The target is a cyclic nucleotide-binding domain-containing protein from Alphaproteobacteria.

Target sequence: MITIMSESFKPIFADAASRDFAAGESLFRAGDAVVSMFLLRAGQAELVRHTGHGQKMILQRAGSGQILAEASAWSEVYHCDAVAGGPCRAAVLSRHVFKKRLKSNPDMADSWARNLARAVQAARLRAEIRSLPRVADRLSAWLAEGNQMPDKGRWQDVAAELSVTREALYRELSRRRTVHTKR

Starting minibinder sequence: NDDDDDDDDALAKLAAALLHLLDALFEDLGPDGGIDDDNIKEFKSLLEDIKESVKEFSKETKKNPDIIKLLLDAAEDAQTILDRLANRKKSN

Predicted structure:
Amino acid sequence: MITIMSESFKPIFADAASRDFAAGESLFRAGDAVVSMFLLRAGQAELVRHTGHGQKMILQRAGSGQILAEASAWSEVYHCDAVAGGPCRAAVLSRHVFKKRLKSNPDMADSWARNLARAVQAARLRAEIRSLPRVADRLSAWLAEGNQMPDKGRWQDVAAELSVTREALYRELSRRRTVHTKR
Amino acid sequence: NDDDDDDDDALAKLAAALLHLLDALFEDLGPDGGIDDDNIKEFKSLLEDIKESVKEFSKETKKNPDIIKLLLDAAEDAQTILDRLANRKKSN
């Protein structure tokens, strides 16, 4: 998963007050009214969703310089939870002010729209992958999009993206080492 | 004032609508890729509406053709997913 967020959006939050969040603290929850936009200044947060089948899925891990839940500016409620992975600090800006500042800067508005379009493609891939019943097919779809296996320490992130257990992913990767056939 | 011209935000609004629809589709899918037939029809209808809106926006502006392509491609791919899921139900 690649983020394109950079310091180019910092000016929107230039005078926004910052808040500290303790490890495990929610910055916002799914269903809460969107009144604020959040830019991480330090630390990490996870965007998570609970499916209608009761699973907890990590949609994104966000770090310093990243805006959380970019599409929420055009929604009445958040569609995911944001949870601090460890202690973090976020600039907090009203949704209304955020949209006005974005509108007043055409280059920044274009960058924002591009960021949303890439988020759309990521969401499409997640839905595509979940629509496939077999781990092998999910992994193949994910790789075909141009993704690459990271170091082993980050394989749990891949399993989360595929909506499979770490054990199921490991079994499939082991299978591929001995056979290059898939369904 | 919310009657401000959101036409400057039109592309971002369409992207956000498509994103939320795709997230809703992900949420409705079971771990094994199961989804209710009535929901498939609903998602297809909403996807077609968004797709037509993006095409109409594209006719009215020459800005950001690469972004428009990303959105249209995602919507087309989502339609293909839903078509596949609908065809899988034929075995019943």
């Amino acid at each position: 998963m690649i983020t394109i967020m950079s310091e180019s959006f910092k000016p929107i939050f230039a005078d926004a007050a910052s808040r500290d969040f303790a490890a495990g603290e929610s910055l916002f929850r799914a269903g809460d009214a969107v009144v604020s936009m959040f830019l991480l200044r330090a630390g990490q947060a996870e965007l998570v969703r609970h499916t209608g089948h009761g699973q907890k899925m990590i949609l994104q891990r966000a770090g310093s310089g990243q805006i959380l839940a970019e599409a929420s500016a055009w929604s009445e409620v958040y569609h995911c939870d944001a949870v601090a992975g460890g202690p973090c600090r976020a600039a907090v800006l009203s949704r209304h002010v955020f949209k006005k500042r974005l509108k007043s800067n055409p280059d920044m508005a274009d960058s924002w729209a591009r960021n949303l379009a890439r988020a759309v493609q990521a969401a499409r891939l997640r839905a595509e992958i979940r629509s496939l019943p077999r781990v092998a097919d999910r992994l193949s779809a994910w790789l075909a999009e141009g993704n690459q296996m990271p170091d082993k320490g980050r394989w749990q992130d891949v399993a989360a993206e595929l909506s499979v257990t770490r054990e199921a992913l490991y079994r499939e990767l082991s299978r591929r080492r001995t056979v290059h056939t898939k369904r | 004032n919310d009657d401000d011209d959101d036409d400057d935000d039109a592309l971002a609004k369409l992207a956000a609508a498509l994103l939320h629809l795709l997230d809703a589709l992900f949420e409705d899918l079971g771990p094994d890729g199961g989804i209710d037939d009535d929901n498939i029809k609903e998602f297809k209808s909403l996807l077609e509406d968004i797709k037509e809106s993006v095409k109409e926006f594209s006719k009215e502006t020459k800005k950001n053709p690469d972004i428009i392509k990303l959105l249209l491609d995602a919507a087309e791919d989502a339609q293909t997913i839903l078509d596949r899921l609908a065809n899988r139900k034929k075995s019943n």

None of these binders has been made or assayed; all structures and binding effects are predictions.

In the binder's first helix, D5 grazes target K103, while D23 forms salt bridges with target R49 and R126. Is the D5A/D23E mutant predicted to bind worse than the starting design? No, about equally, so the start remains the incumbent. A5 still grazes K103, and E23 only brushes target A123 and R126, suggesting that the salt bridges are dispensable.

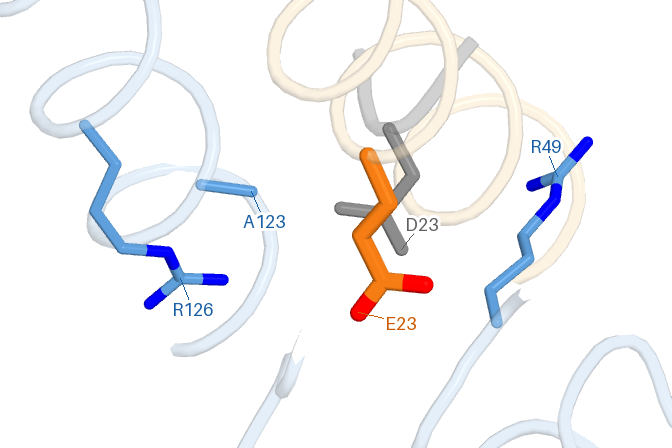
D23E near target R49, A123 and R126, with the old side chain gray, the new one orange and target residues blue. Only one of the repeated predictions is pictured each time, with dashes for its possible hydrogen bonds; some don't hold up in repeat predictions, and the text doesn't count them.

Binder H20, in the same helix, rests against target A71 and H79. What is the predicted effect of H20N on binding? Neutral. The smaller asparagine just reaches target S75 and H79, so the ring's packing seems to matter little.

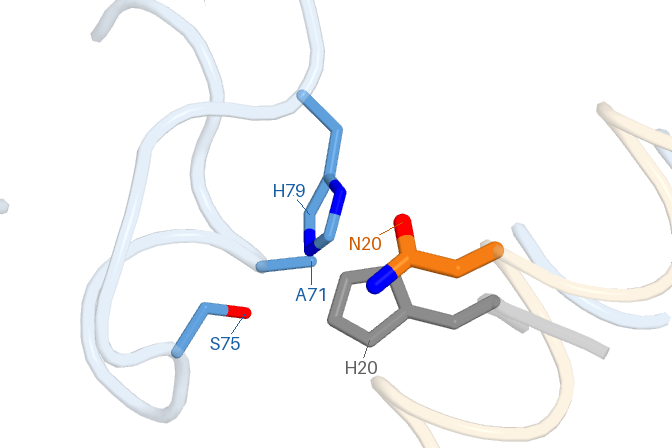
H20N with target A71, S75 and H79.

Binder L29, in the following loop, lies against target A127, R130 and S131. Where does L29M stand relative to the incumbent in predicted binding? Level with it. Methionine keeps these partners and adds a backbone hydrogen bond to R130, perhaps offset by packing lost nearby.

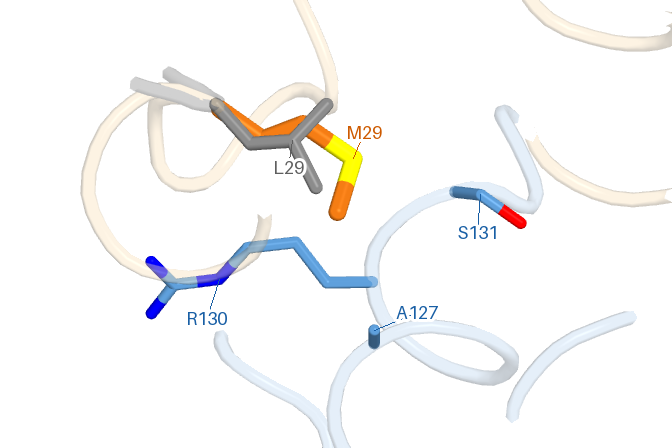
L29M with target A127, R130 and S131.

H20N, D23Q and L29I together alter the binder's contacts with target A71 and H79, with R49 and R126, and with A127, R130 and S131, respectively. Is this mutant expected to bind worse? No, better, and it becomes the incumbent. N20 hydrogen-bonds to target S75, Q23 gives up the salt bridges, and I29 makes backbone hydrogen bonds to target R130 and S163. A better-seated loop may explain the gain, though no single mutation can be credited.

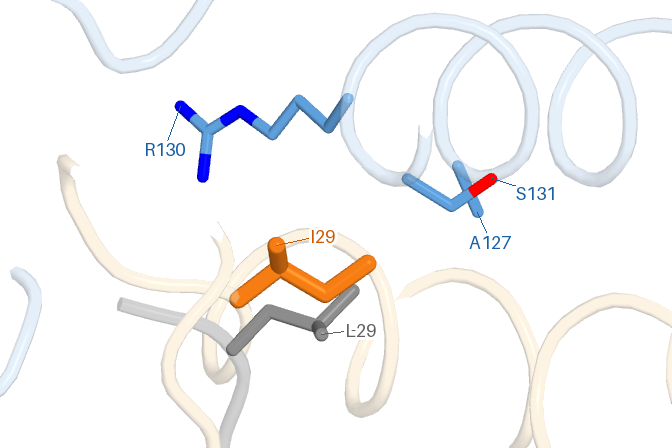
L29I with target A127, R130 and S131.

Binder D4, near the N-terminus, makes no lasting contact with the target. What does D4T do to predicted binding? Essentially nothing. Threonine also stays clear of the target.

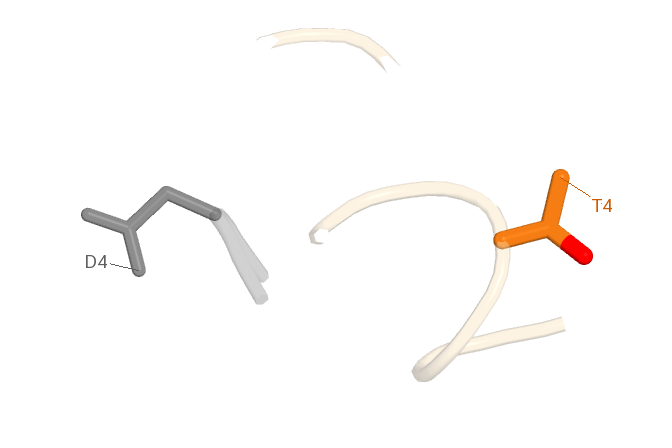
D4T, with the old binder laid onto the new pose and no target residue near enough to draw.

Binder L18, in the first helix, touches target V120. Where does the model place L18I against the incumbent? Behind it. Isoleucine still meets V120, but binder A74 loses contact with target R124. Branching close to the backbone may disturb how the helices sit, though the contacts do not settle this.

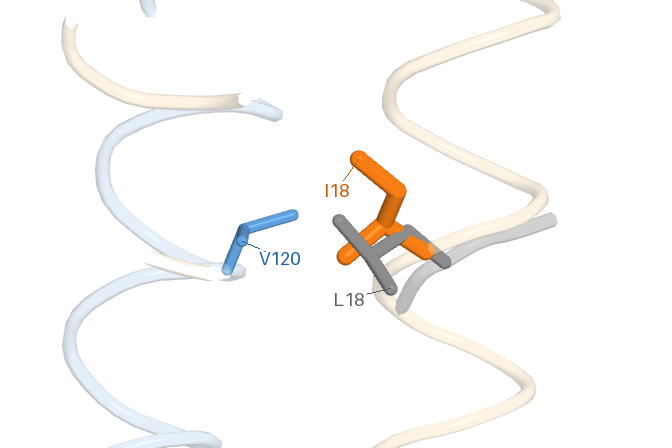
L18I with target V120.

Near the N-terminus, binder D6 forms a salt bridge with target K103. Is D6Q predicted to bind worse? No, about equally. Glutamine leaves the target while binder D5 settles against K103, so this ion pair appears optional.

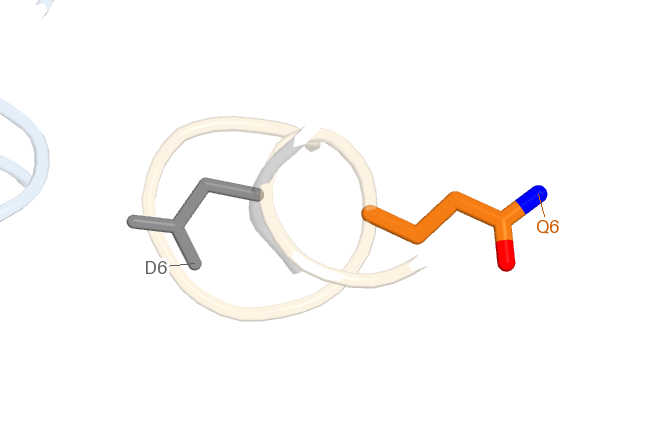
D6Q, with the old binder laid onto the new pose and no target residue near enough to draw.

Binder D6 pairs with target K103, L22 in the first helix nestles among target V120, A123 and R124, and E48 in the second lies off the interface. What is the predicted effect of D6E, L22A and E48R together? Negative. E6 only grazes K103, R48 remains away from the target, and A22 reaches just A123. Lost hydrophobic packing at position 22 is the likeliest cause, although it is not tested separately.

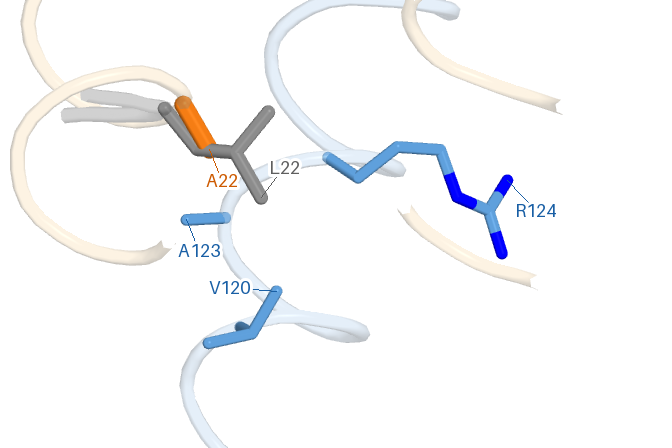
L22A with target V120, A123 and R124.

Binder L25 touches target A127, E27 lies across target strand residues R49, M57 and L59, and L71 in the third helix meets target A117 and V120. Where does L25F/E27I/L71F stand in predicted binding? Behind the incumbent. All three keep their partners, while a few contacts elsewhere disappear. The rings may be too bulky against the target's helix, but the contacts single out no culprit.

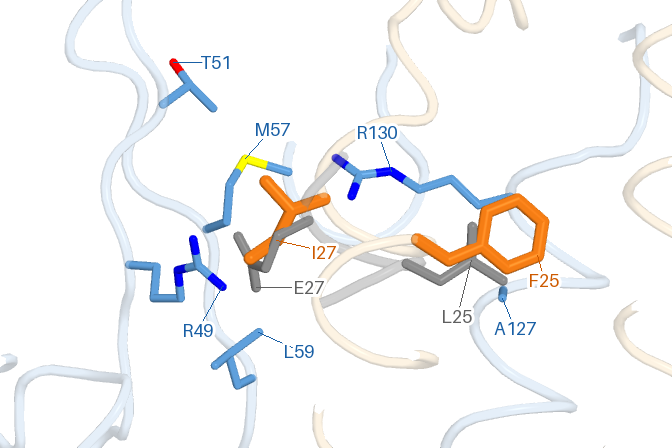
E27I and L25F with target R49, T51, M57, L59, A127 and R130.

In the binder's first helix, A12 touches target W74 and L18 touches target V120. Is A12H/L18H expected to bind worse? No, better, and both mutations carry forward. H12 contacts target W74, A109, W112 and A113 and hydrogen-bonds to the A109 backbone, while H18 retains V120. Histidine plausibly fills space that alanine leaves empty, though the two mutations' shares are unknown.

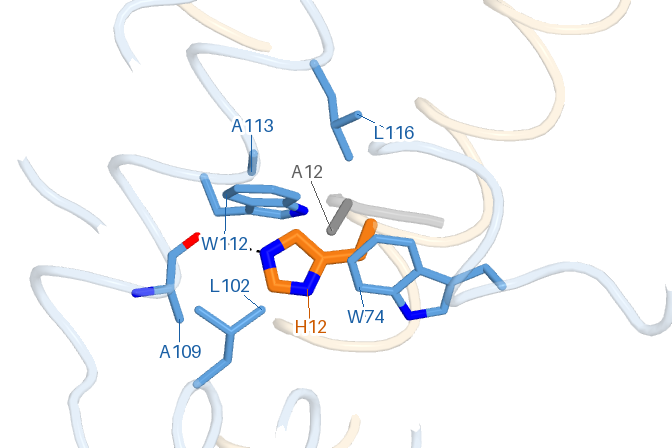
A12H with target W74, L102, A109, W112, A113 and L116.

Binder L70, in the third helix, contacts target A117 and Q121, with a backbone hydrogen bond to the latter. What is the predicted effect of L70N? Neutral. Asparagine loses A117 but adds another hydrogen bond to Q121, apparently an even trade.

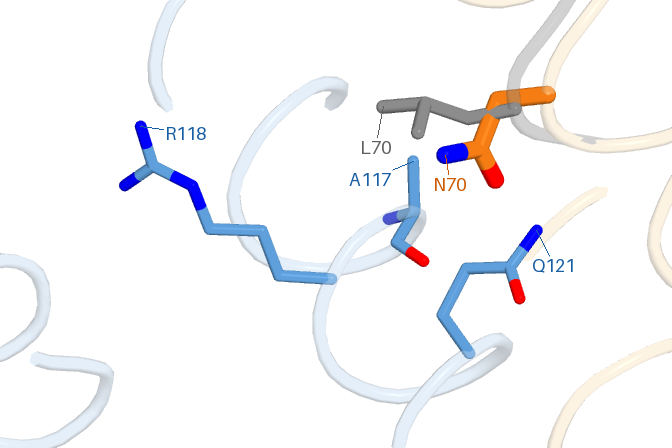
L70N with target A117, R118 and Q121.

One turn along, binder A74 sits against target Q121 and R124. Where does A74Q fall in predicted binding? Far behind the incumbent. Glutamine reaches target V120 and hydrogen-bonds to R124, but binder L70 loses its bond to Q121 and L71 leaves target A117. The longer side chain probably wedges the helices apart.

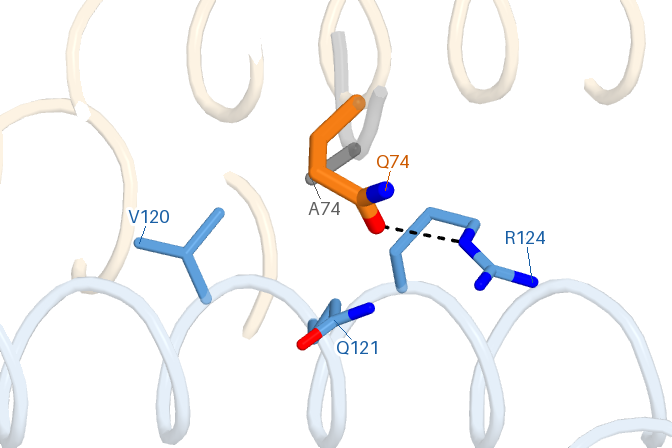
A74Q with target V120, Q121 and R124.

Binder L19 contacts target A119 and V120, loop residue G33 skims target R130 and R138, and L71 meets target A117 and V120. Is L19D/G33E/L71Q predicted to bind worse? Yes, far worse. The binder shifts, with D19 hydrogen-bonding to target S75, Q71 to the target A113 backbone, and E33 out of contact. Placing two polar side chains on the hydrophobic patch around V120 is the probable cause, though the mutations are not separated.

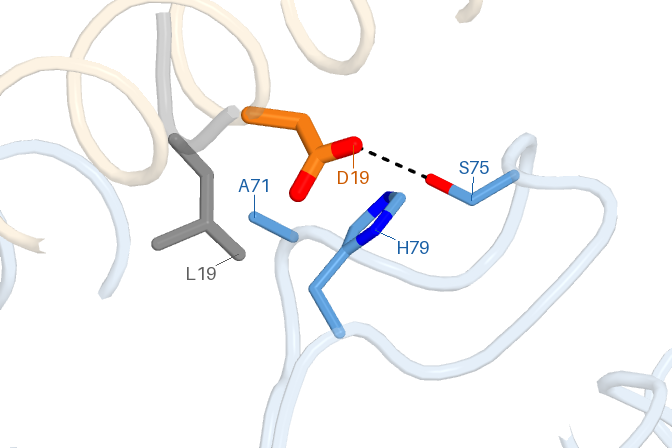
L19D with target A71, S75 and H79, the old binder laid onto the new pose.

Binder E27 now lies against target R49, M57 and L59 and forms a salt bridge with R49. What is the predicted effect of E27V? Positive, making it the incumbent. Valine contacts R49 and M57 without the salt bridge, and binder F26 gains L59. A compact nonpolar group seems to suit this partly greasy surface. Isoleucine here belonged to a weaker mutant, but its companion mutations may have been responsible.

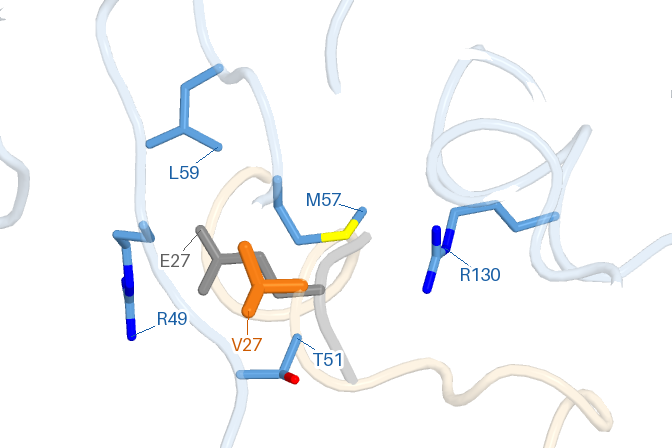
E27V with target R49, T51, M57, L59 and R130.

Along one target helix, binder L22 meets V120, A123 and R124, binder I67 meets A113 and R114, and binder I81 meets R124, A127 and E128. Where does L22F/I67F/I81L stand in predicted binding? Far behind the incumbent. F22 keeps its partners, F67 trades R114 for target A117, and L81 retains only E128. Crowding by the rings or lost packing at position 81 could each contribute.

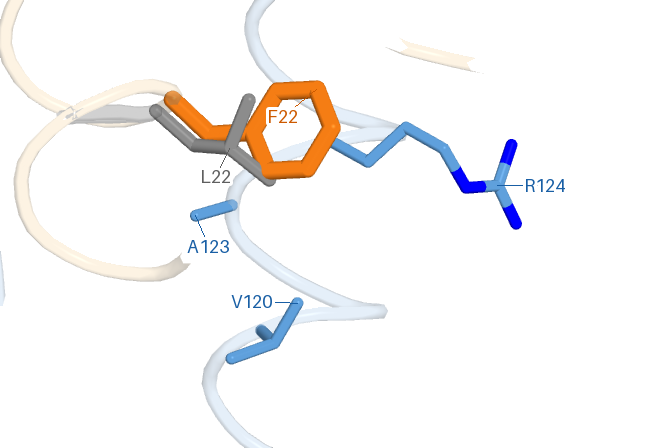
L22F with target V120, A123 and R124.

The best design overall carries A12H, L18H, H20N, D23Q, E27V and L29I, and is predicted to bind far better than the start.

Final sequence: NDDDDDDDDALHKLAAAHLNLLQALFVDIGPDGGIDDDNIKEFKSLLEDIKESVKEFSKETKKNPDIIKLLLDAAEDAQTILDRLANRKKSN

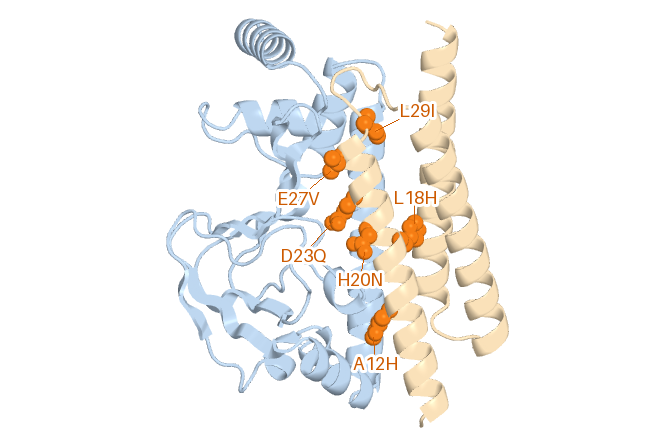
The final complex, with the target pale blue, the binder pale orange and side chains that differ from the start as orange spheres.

The predictions favor a binder whose first and third helices fit closely along the target helix spanning A113 to S131. Binder L19, L22, I67, L71 and I81 supply medium-sized aliphatic side chains, F26 reaches target M57, L59 and R130, and position 74 stays as small as alanine. The favored design also has histidine at 12 beside target W74 and W112, histidine at 18 against V120, asparagine at 20 bonding to S75, valine at 27 against R49 and M57, and isoleucine at 29 with its backbone bonded to R130.

Salt bridges from binder positions 6, 23 and 27 appear expendable, and position 70 accepts leucine or asparagine. The models argue against glutamine at 74 and isoleucine at 18. Less certainly, since the evidence comes from combined mutations, they disfavor shrinking L22, making positions 19 and 71 polar, and putting phenylalanine at 22, 25, 67 or 71.